Substitutions in a minibinder against thymidylate kinase

The target is thymidylate kinase from the spotted fever group.

Target sequence: MNSTNRVKRGRFITLEGVDGSGKSTQCRILKEYLISRDIPVMSTREPGGTEIAEEMRSILVHRDLLPMSELLQVMAARYDHIVKKILPAIEAGYTVICDRFIDSTVVYQGLEIDSGMELVYSLHKKLMPSIMPDITFFIDIEPVLAMERVKVRNGSNYSSSNLRNNRFDIKDLDYYKKIHNGFRTLADKYLKRIKTIKVTALSTPTPTHKIITRYYQGLDLGYAKQI

Starting binder sequence: MEDYEDITLEDLEELLEEYAEDYAEFYANYSGEDVDPEMIEDYKEEIKEFIYKLYEAYKKGELSSEELVIRLPARMYVLWEEWL

Predicted starting complex, target first:
């Protein structure tokens, strides 16, 4: 029973995938679903989420960093984000929706470092407050489709945007395939935490959202043991 | 790829209808009120000429079925996101 607790801890939910997978859209839709159910919810993203972590994100996006320096910068941003925002929200009973977290670091930074996947998890365990997502949704999209979505999005903003200096080359199919394979590898390894939702060119956003809410509702059933 | 079959104009118009219906469902669930039908028609109209242009290129062999099912759905998806 909850008789001894002041506030039930919130859920920690993360979304992962290549750029153009629709993860940010699913984060927004999930937030609106939770609001409609009167569930306290906070959405955030990584790298970023606090004023200082957003400044660190700017460096990561716009400057060349050695792979280890990039990893350490991401971890510094994560520490600030967890301590100032994520953990306090969870302790206050908020469900936290985070667009990218540890799995993005393993894939985007860890793959550039020898034994980097193991290193990233070890650093996270040793350096961060003890927190892992209750569930992670991997939006699994074919790299070519993801790249086209990003191209279309940037084309509509490209002529009027100052974001041409984005560090990541979104048009590099080999890079997208590497990142995509990295996420699939993690999803296969951590099946209990990471739920893969495959999307195709025929997938509209709402069916994916319904899968996500069904998993979310299953967390309540398992926790509350409701029938 | 998933699309080894011949693609018809009806297939593409049906996909557009699915995106429009998906947005209307989301809007109703999110706002508590039905979407303005004129907004849905504007969504469809914005994409229809692009569909016809790319479908004609596909029929002429200037565009593969794979390219068609990547480029059109990507535009529909991004427009859906812009209306969010």
């Amino acid at each position: 029973m909850n008789s001894t607790n002041r506030v039930k801890r919130g859920r920690f939910i993360t979304l992962e995938g290549v750029d153009g997978s629709g993860k940010s859209t699913q984060c927004r839709i999930l937030k609106e679903y939770l609001i409609s159910r009167d569930i306290p919810v906070m959405s955030t993203r990584e790298p970023g989420g606090t004023e200082i972590a957003e400044e660190m994100r700017s460096i990561l996006v716009h400057r060349d960093l050695l792979p280890m320096s990039e990893l350490l910068q991401v971890m510094a941003a994560r520490y600030d984000h967890i301590v100032k925002k994520i953990l306090p929200a969870i302790e206050a009973g908020y469900t936290v929706i985070c667009d990218r977290f540890i799995d993005s670091t393993v894939v985007y930074q860890g793959l550039e470092i020898d034994s980097g996947m193991e290193l990233v998890y070890s650093l996270h365990k040793k350096l961060m407050p003890s927190i892992m997502p209750d569930i992670t949704f991997f939006i699994d999209i074919e790299p070519v489709l993801a790249m086209e979505r990003v191209k279309v999005r940037n084309g509509s903003n490209y002529s009027s945007s100052n974001l041409r200096n984005n560090r990541f080359d979104i048009k590099d199919l080999d890079y997208y395939k590497k990142i995509h394979n990295g996420f699939r590898t993690l999803a296969d390894k951590y099946l209990k935490r990471i739920k893969t939702i495959k999307v195709t060119a025929l997938s509209t956003p709402t069916p994916t959202h319904k899968i996500i809410t069904r998993y979310y509702q299953g967390l309540d059933l398992g926790y509350a043991k409701q029938i | 790829m998933e699309d080894y079959e011949d693609i018809t104009l009806e297939d593409l118009e049906e996909l557009l209808e699915e995106y429009a219906e998906d947005y209307a469902e989301f809007y109703a669930n999110y706002s508590g009120e039905d979407v303005d039908p004129e907004m849905i028609e504007d969504y469809k109209e914005e994409i229809k000429e692009f569909i016809y242009k790319l479908y004609e290129a596909y029929k002429k062999g200037e565009l593969s079925s794979e390219e068609l099912v990547i480029r059109l759905p990507a535009r529909m998806y991004v427009l859906w996101e812009e209306w969010l």

All structures and binding outcomes here come from computed models of the complex, not from measurements.

1. What does I70R, in helix 3 of the binder, do to predicted binding?

Result: Computed binding goes down sharply, and the starting design remains the baseline. Binder Ile70 rests against target Val144, Leu145 and Glu148, whereas Arg70 finds no lasting partner and the binder shifts position. This largely nonpolar patch probably suits a compact hydrocarbon side chain better than a long, charged one.

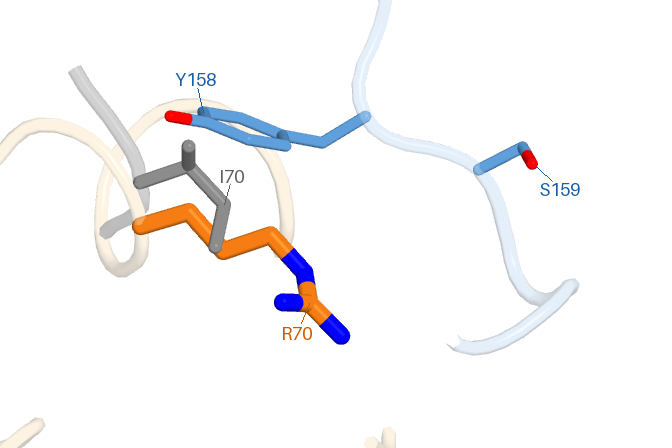
I70R near target Tyr158 and Ser159, with the old binder overlaid on the new pose, the old side chain gray, the new one orange and target residues blue. In every panel, a dashed line is a polar contact in that particular model; the description keeps to bonds found in a majority of the models.

2. How does P73S, also in helix 3, compare with the baseline?

Result: The variant is a better predicted binder, and P73S is carried forward. Like Pro73, binder Ser73 lies against target Ala201, but it adds a hydrogen bond to that loop residue's backbone. The bond may explain the gain, as may removing a proline, which tends to strain a helix.

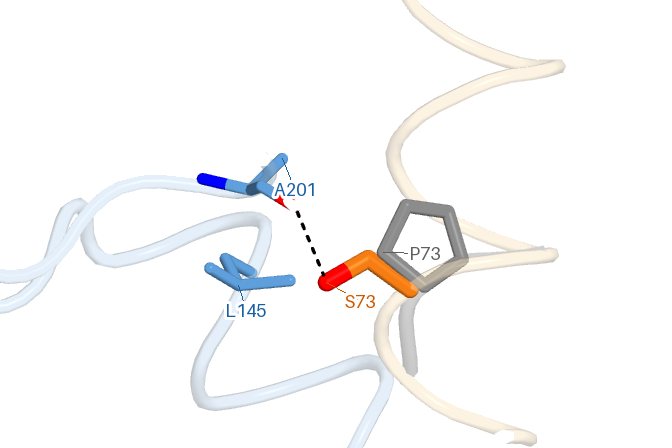
P73S with target Leu145 and Ala201.

3. Where does Y4L/D22S/L84M rank, with position 22 in helix 1 and the others in binder loops?

Result: It ranks about level with the baseline and is not kept. Binder Ser22 hydrogen-bonds to target Thr206 but lacks the bonds Asp22 makes to Thr204 and the Thr206 backbone. Leu4 loses the contact of Tyr4 with target Leu202, and Met84 only grazes target Arg28. New contacts may compensate: binder Phe26 meets target Thr206 and His209, and binder Val69 meets target Ala201.

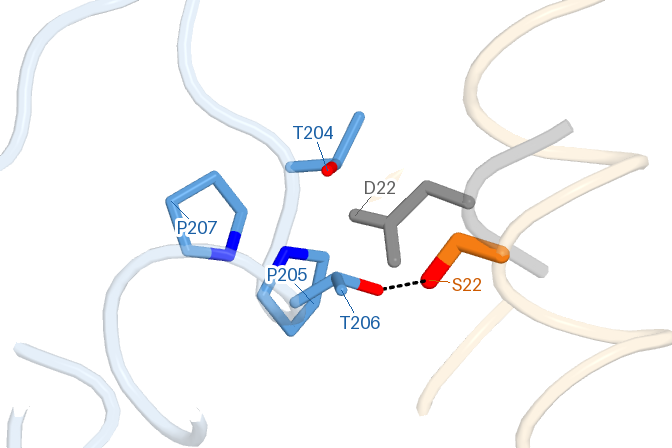
D22S with target Thr204, Pro205, Thr206 and Pro207.

4. What follows from M1S, at the binder's N-terminus?

Result: Computed binding is essentially unchanged, and the baseline stays. Neither Met1 nor Ser1 has a persistent contact with the target, so there seems to be little to gain or lose here.

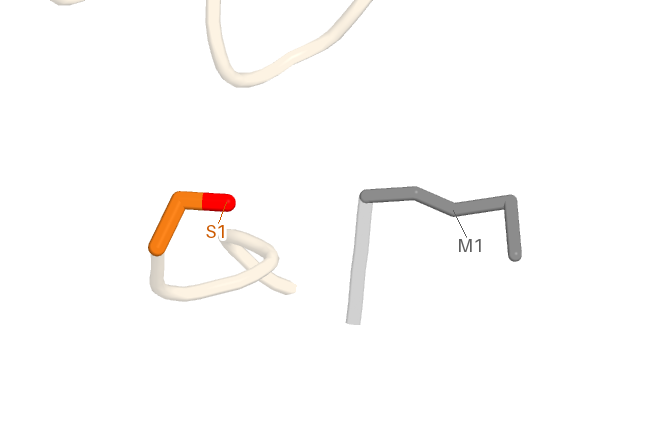
M1S, with the old binder overlaid on the new pose and no target residue near enough to draw.

5. How does the calculation treat E18K, in binder helix 1?

Result: The substitution is neither favored nor disfavored, and the baseline stands. Binder Glu18 only brushes target Leu202 and Thr204, while Lys18 hydrogen-bonds to the Leu202 backbone and settles against Thr204. The added bond may be worth little because a flexible lysine can bond to water just as readily.

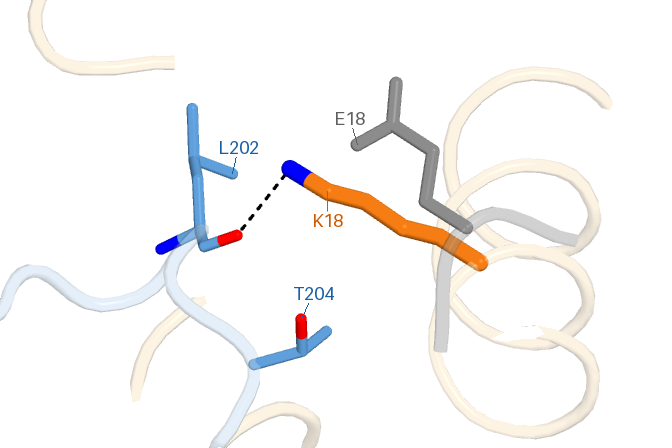
E18K with target Leu202 and Thr204.

6. What happens with E18T/D22T/I70A, spanning binder helices 1 and 3?

Result: The variant ranks far lower and is dropped. Binder Thr18 has no stable contact, and Thr22 touches target Thr204 without the hydrogen bonds of Asp22. Ala70 scarcely reaches target Leu145 and Glu148. The salt bridge from binder Glu25 to target Lys210 also goes, although the backbone of binder Leu84 gains a hydrogen bond to target Arg28. Lost polar bonds and thinner packing are both plausible causes, and this variant cannot separate them.

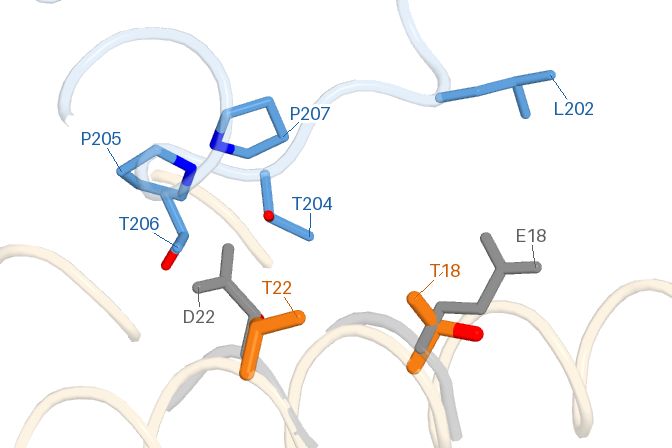
E18T/D22T with target Leu202, Thr204, Pro205, Thr206 and Pro207.

7. How does A74E, in binder helix 3, fare?

Result: It is strongly disfavored by the calculation, so Ala74 stays. That alanine sits against target Glu148 and Arg149. With Glu74 the binder cannot be placed reliably, leaving its new contacts unknown. A likely explanation is that glutamate is too large for this close approach between helices, and it may also repel target Glu148.

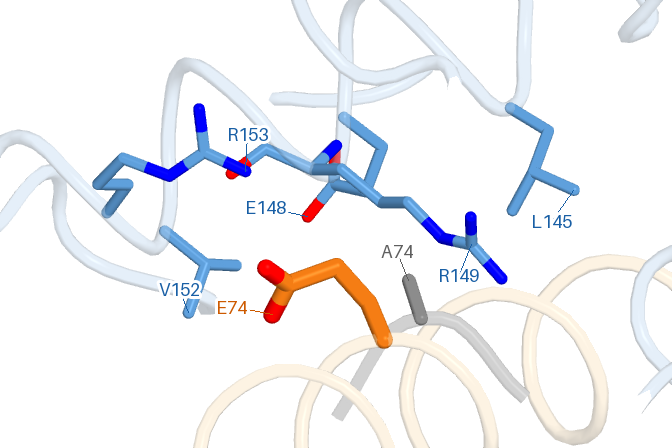
A74E with target Leu145, Glu148, Arg149, Val152 and Arg153.

8. What is the effect of Y19A/Y77Q/L84I, in helix 1, helix 3 and the binder's C-terminus?

Result: This is a much poorer predicted binder, and the baseline holds. Binder Tyr19 hydrogen-bonds to the backbone of target Ser203 and covers Ser203 through Pro205, whereas Ala19 just grazes Thr204. Binder Tyr77 spans target Gly22, Arg149 and Pro205, but Gln77 keeps only Arg149. Ile84 still meets target Arg28. Binder Val69 picks up target Leu202, while binder Asp22, Glu25 and Val78 lose their links to the target's Thr206 backbone, Lys210 and Arg149, respectively. Removing the aromatic rings probably costs the most, though neither change is isolated.

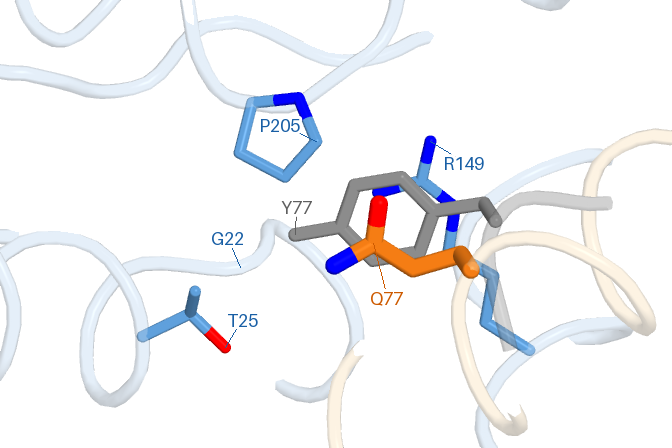
Y77Q with target Gly22, Thr25, Arg149 and Pro205.

9. How does E18D/D22E/Y77L, in binder helices 1 and 3, affect computed binding?

Result: It goes down steeply, and the variant is set aside. Binder Glu22 preserves the hydrogen bonds to target Thr204 and Thr206, and Asp18 gives up only marginal contacts. Leu77, like Gln77, retains target Arg149 but misses Gly22 and Pro205. Again binder Val69 gains target Leu202, while binder Glu25 and Val78 part from target Lys210 and Arg149. The shared pattern suggests that position 77 needs the reach of tyrosine's ring, although the other substitutions may contribute.

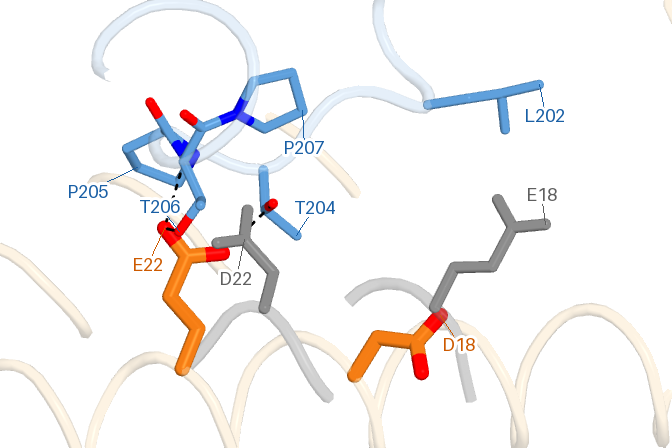
E18D/D22E with target Leu202, Thr204, Pro205, Thr206 and Pro207.

10. Where does E18K/Y19F/E66Y, in binder helices 1 and 3, rank?

Result: It ranks higher, and all three substitutions join P73S in the baseline. Binder Glu66 has no regular partner, but Tyr66 hydrogen-bonds to target Glu142 and lies against both Glu142 and Val144. Lys18 again bonds to the backbone of target Leu202, while Phe19, lacking the hydroxyl, loses the bond to target Ser203 and keeps only Thr204. Binder Trp80 gains contact with target Thr25, and binder Ile70 loses target Val144. Since E18K alone is neutral, replacing an acid near target Glu142 with a hydrogen-bonding ring is a plausible source of the gain, but E66Y is not tested by itself.

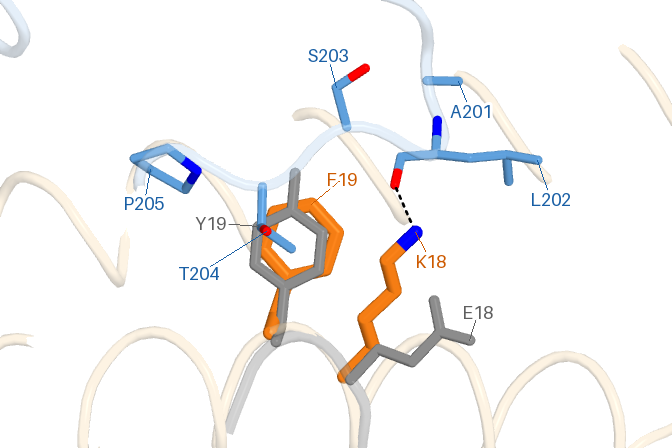
E18K/Y19F with target Ala201, Leu202, Ser203, Thr204 and Pro205.

11. What does R71L/R75A/E82K, all within binder helix 3, do?

Result: The variant is a poorer predicted binder and is not adopted. Binder Arg71 only skims target Glu148, while Leu71 rests against Glu148 and Leu163. Position 75 stays in faint contact with target Val152, and position 82 has no consistent partner either way. These contacts do not explain the decline.

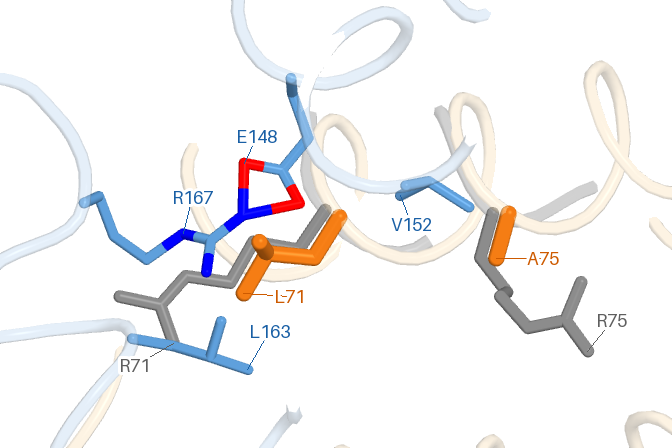
R71L/R75A with target Glu148, Val152, Leu163 and Arg167.

12. How does L84I, at the binder's C-terminus, fare alone?

Result: Computed binding holds about steady, and the baseline keeps Leu84. The leucine leans on target Arg28 and Ile29, whereas Ile84 only brushes Arg28. Binder Tyr30 also loses contact with target Ser36. These particular contacts appear to contribute little.

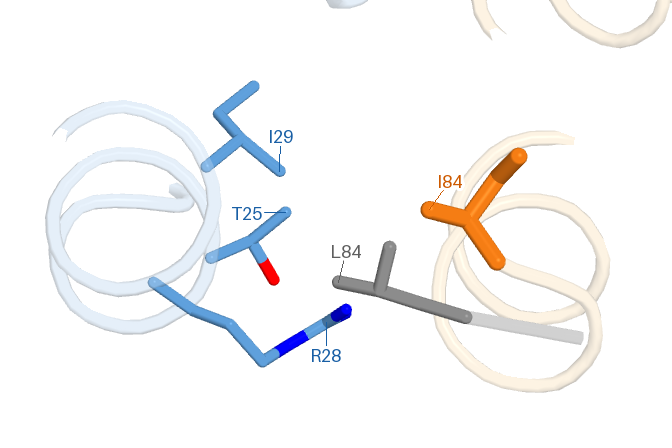
L84I with target Thr25, Arg28 and Ile29.

13. What does the calculation make of R75F, in binder helix 3?

Result: The substitution is disfavored, so Arg75 stays. Both side chains make only glancing contact with target Val152, though binder Trp80 loses its contact with target Thr25. The contacts at position 75 itself offer no explanation. As the variant containing R75A also ranks lower, arginine may help indirectly, perhaps through its charge in this very acidic binder.

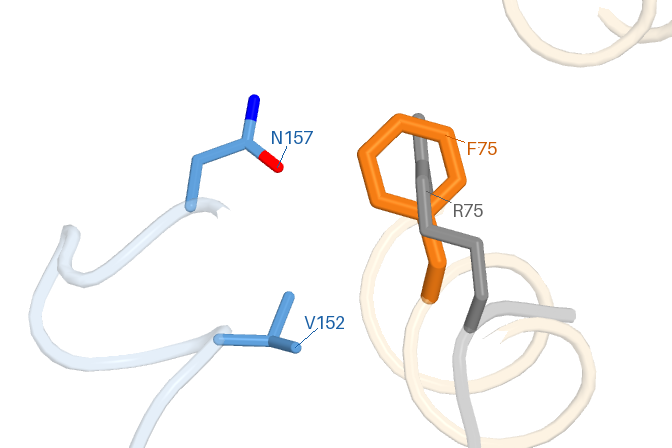
R75F with target Val152 and Asn157.

14. How does D3I, in the binder's N-terminal loop, compare with the baseline?

Result: It ranks about the same and is not kept. Neither Asp3 nor Ile3 engages the target consistently, which probably explains why trading a charge for a hydrophobic group matters so little.

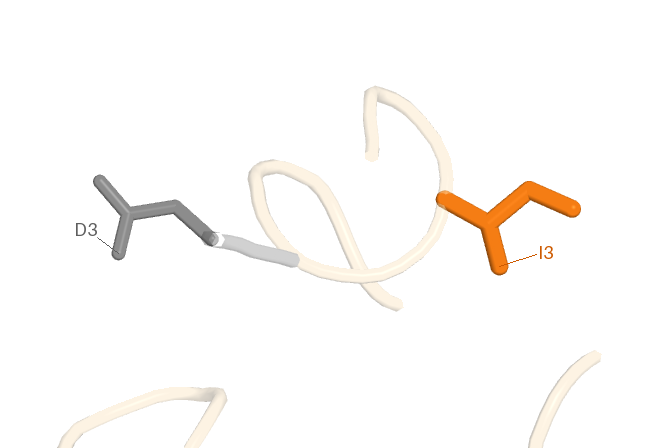
D3I, with the old binder overlaid on the new pose and no target residue near enough to draw.

15. What is the outcome of I70K/V78L/E81K, along binder helix 3?

Result: Computed binding falls a long way, and the baseline is retained. Binder Lys70 touches target Val144 and Leu145 instead of Leu145 and Glu148, bringing a charge to the nonpolar patch. Binder Val78 fits against target Arg149, Val152 and Arg153, but Leu78 meets only Val152. Binder Glu81 has a hydrogen bond to target Thr25 and a salt bridge to Arg153; Lys81 loses both and may repel that arginine. Any of the three substitutions could contribute.

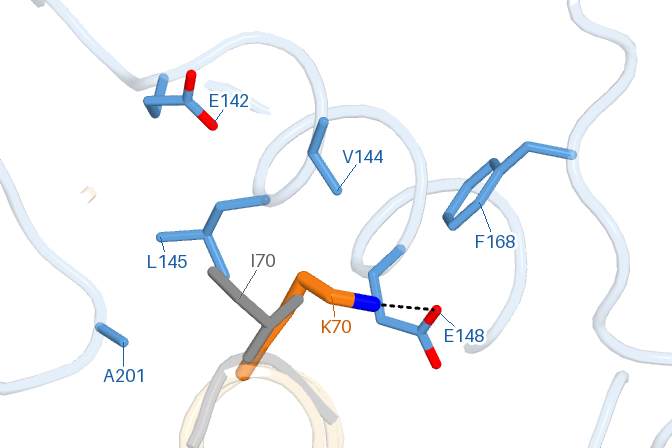
I70K with target Glu142, Val144, Leu145, Glu148, Phe168 and Ala201.

16. Where does D3I/R71K/L84I, in helix 3 and both ends of the binder, rank?

Result: It roughly ties with the baseline, which stays. Binder Lys71 turns a slight contact with target Glu148 into a salt bridge. Ile3 remains unengaged, Ile84 hardly reaches target Arg28, and binder Tyr30 loses its contact with target Ser36 and its hydrogen bond to His209. The gains and losses may cancel, or each may be small.

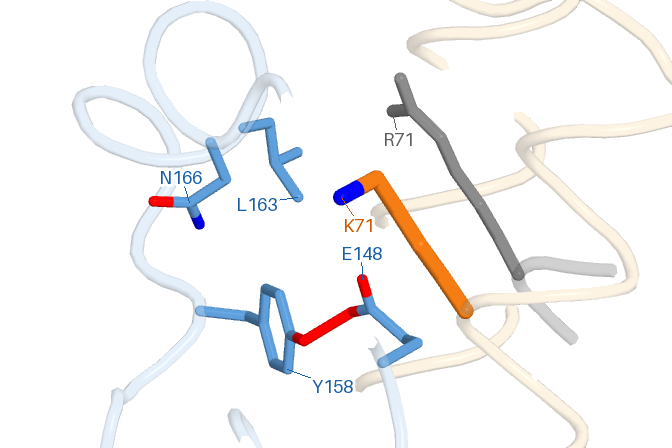
R71K with target Glu148, Tyr158, Leu163 and Asn166.

17. What happens with F19Y/E25S/Y77K, in binder helices 1 and 3?

Result: The calculation heavily disfavors this variant, and it is dropped. Binder Tyr19 regains its bond to the backbone of target Ser203, but Ser25 cannot form the salt bridge to target Lys210, and binder Tyr30 leaves target Ser36. Lys77 still touches target Arg149 and Pro205, yet loses Gly22 and puts a positive charge beside Arg149. Repulsion may add to the cost of losing the ring, though the missing salt bridge could matter too.

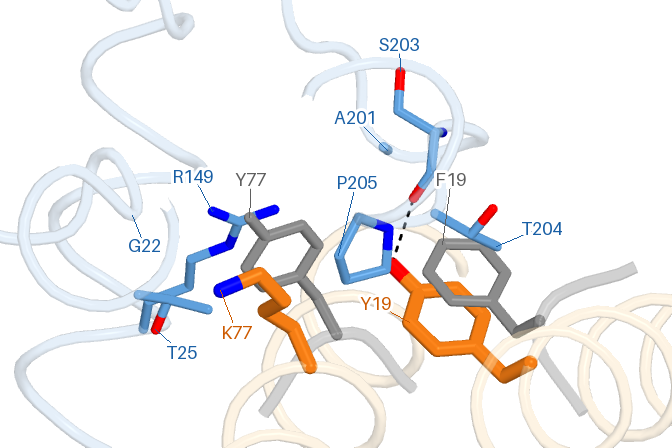
F19Y/Y77K with target Gly22, Thr25, Arg149, Ala201, Ser203, Thr204 and Pro205.

18. What does R71K, in binder helix 3, do by itself?

Result: Predicted binding stays about the same, and Arg71 is retained. Binder Lys71 lies against target Glu148 and forms a salt bridge where arginine makes only light contact. The attraction may be offset by the cost of drawing both charges away from water.

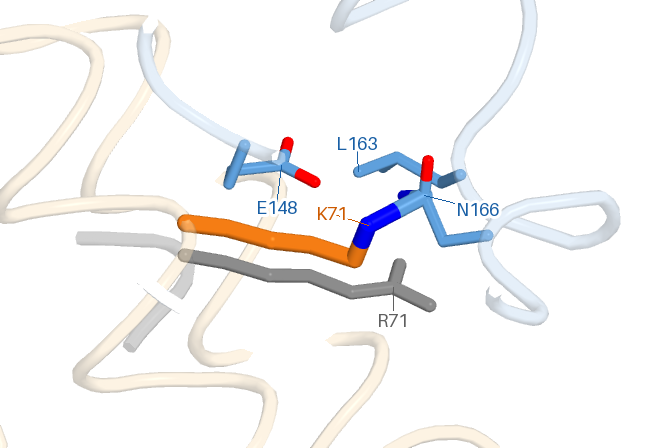
R71K with target Glu148, Leu163 and Asn166.

The best design overall is E18K/Y19F/E66Y/P73S. It ranks far higher than the starting binder, and its interface is predicted with confidence.

Final binder sequence: MEDYEDITLEDLEELLEKFAEDYAEFYANYSGEDVDPEMIEDYKEEIKEFIYKLYEAYKKGELSSYELVIRLSARMYVLWEEWL

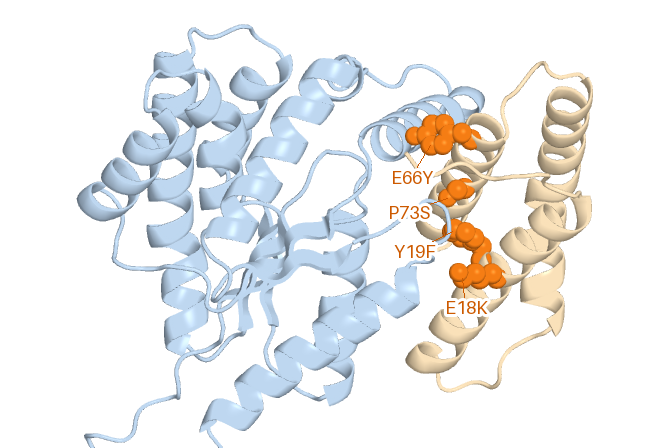
The whole final complex, with the target pale blue, the binder pale orange and side chains that differ from the start as orange spheres.

On binder helix 3, the predictions favor side chains that fit closely against the target helix bearing Val144 to Arg153: hydrophobic Ile70, small Ala74, aromatic Tyr77 and compact Val78, with acidic Glu81 facing target Arg153 and Thr25. They also favor Ser73, which bonds to the backbone of target Ala201, and probably Tyr66 beside target Glu142. Single substitutions support the choices at 70, 73 and 74, while the others are inferred from combined variants.

On binder helix 1, the favored design has Phe19 against target Thr204, Asp22 bonding to target Thr204 and Thr206, and Glu25 paired with target Lys210, although serine at 22 is tolerated in one combination. Binder Phe26, Tyr30 and Trp80 cover the target helix running from Thr25 to Ser36, but are never varied.

The calculation is largely indifferent to the substitutions tried at the binder's ends, and to the extra polar bonds from Lys18 or Lys71 alone. It argues against a positive charge or a very small side chain at 70, glutamate at 74, replacing Arg75, removing the ring at 77 and, less certainly, reversing the charge at 81.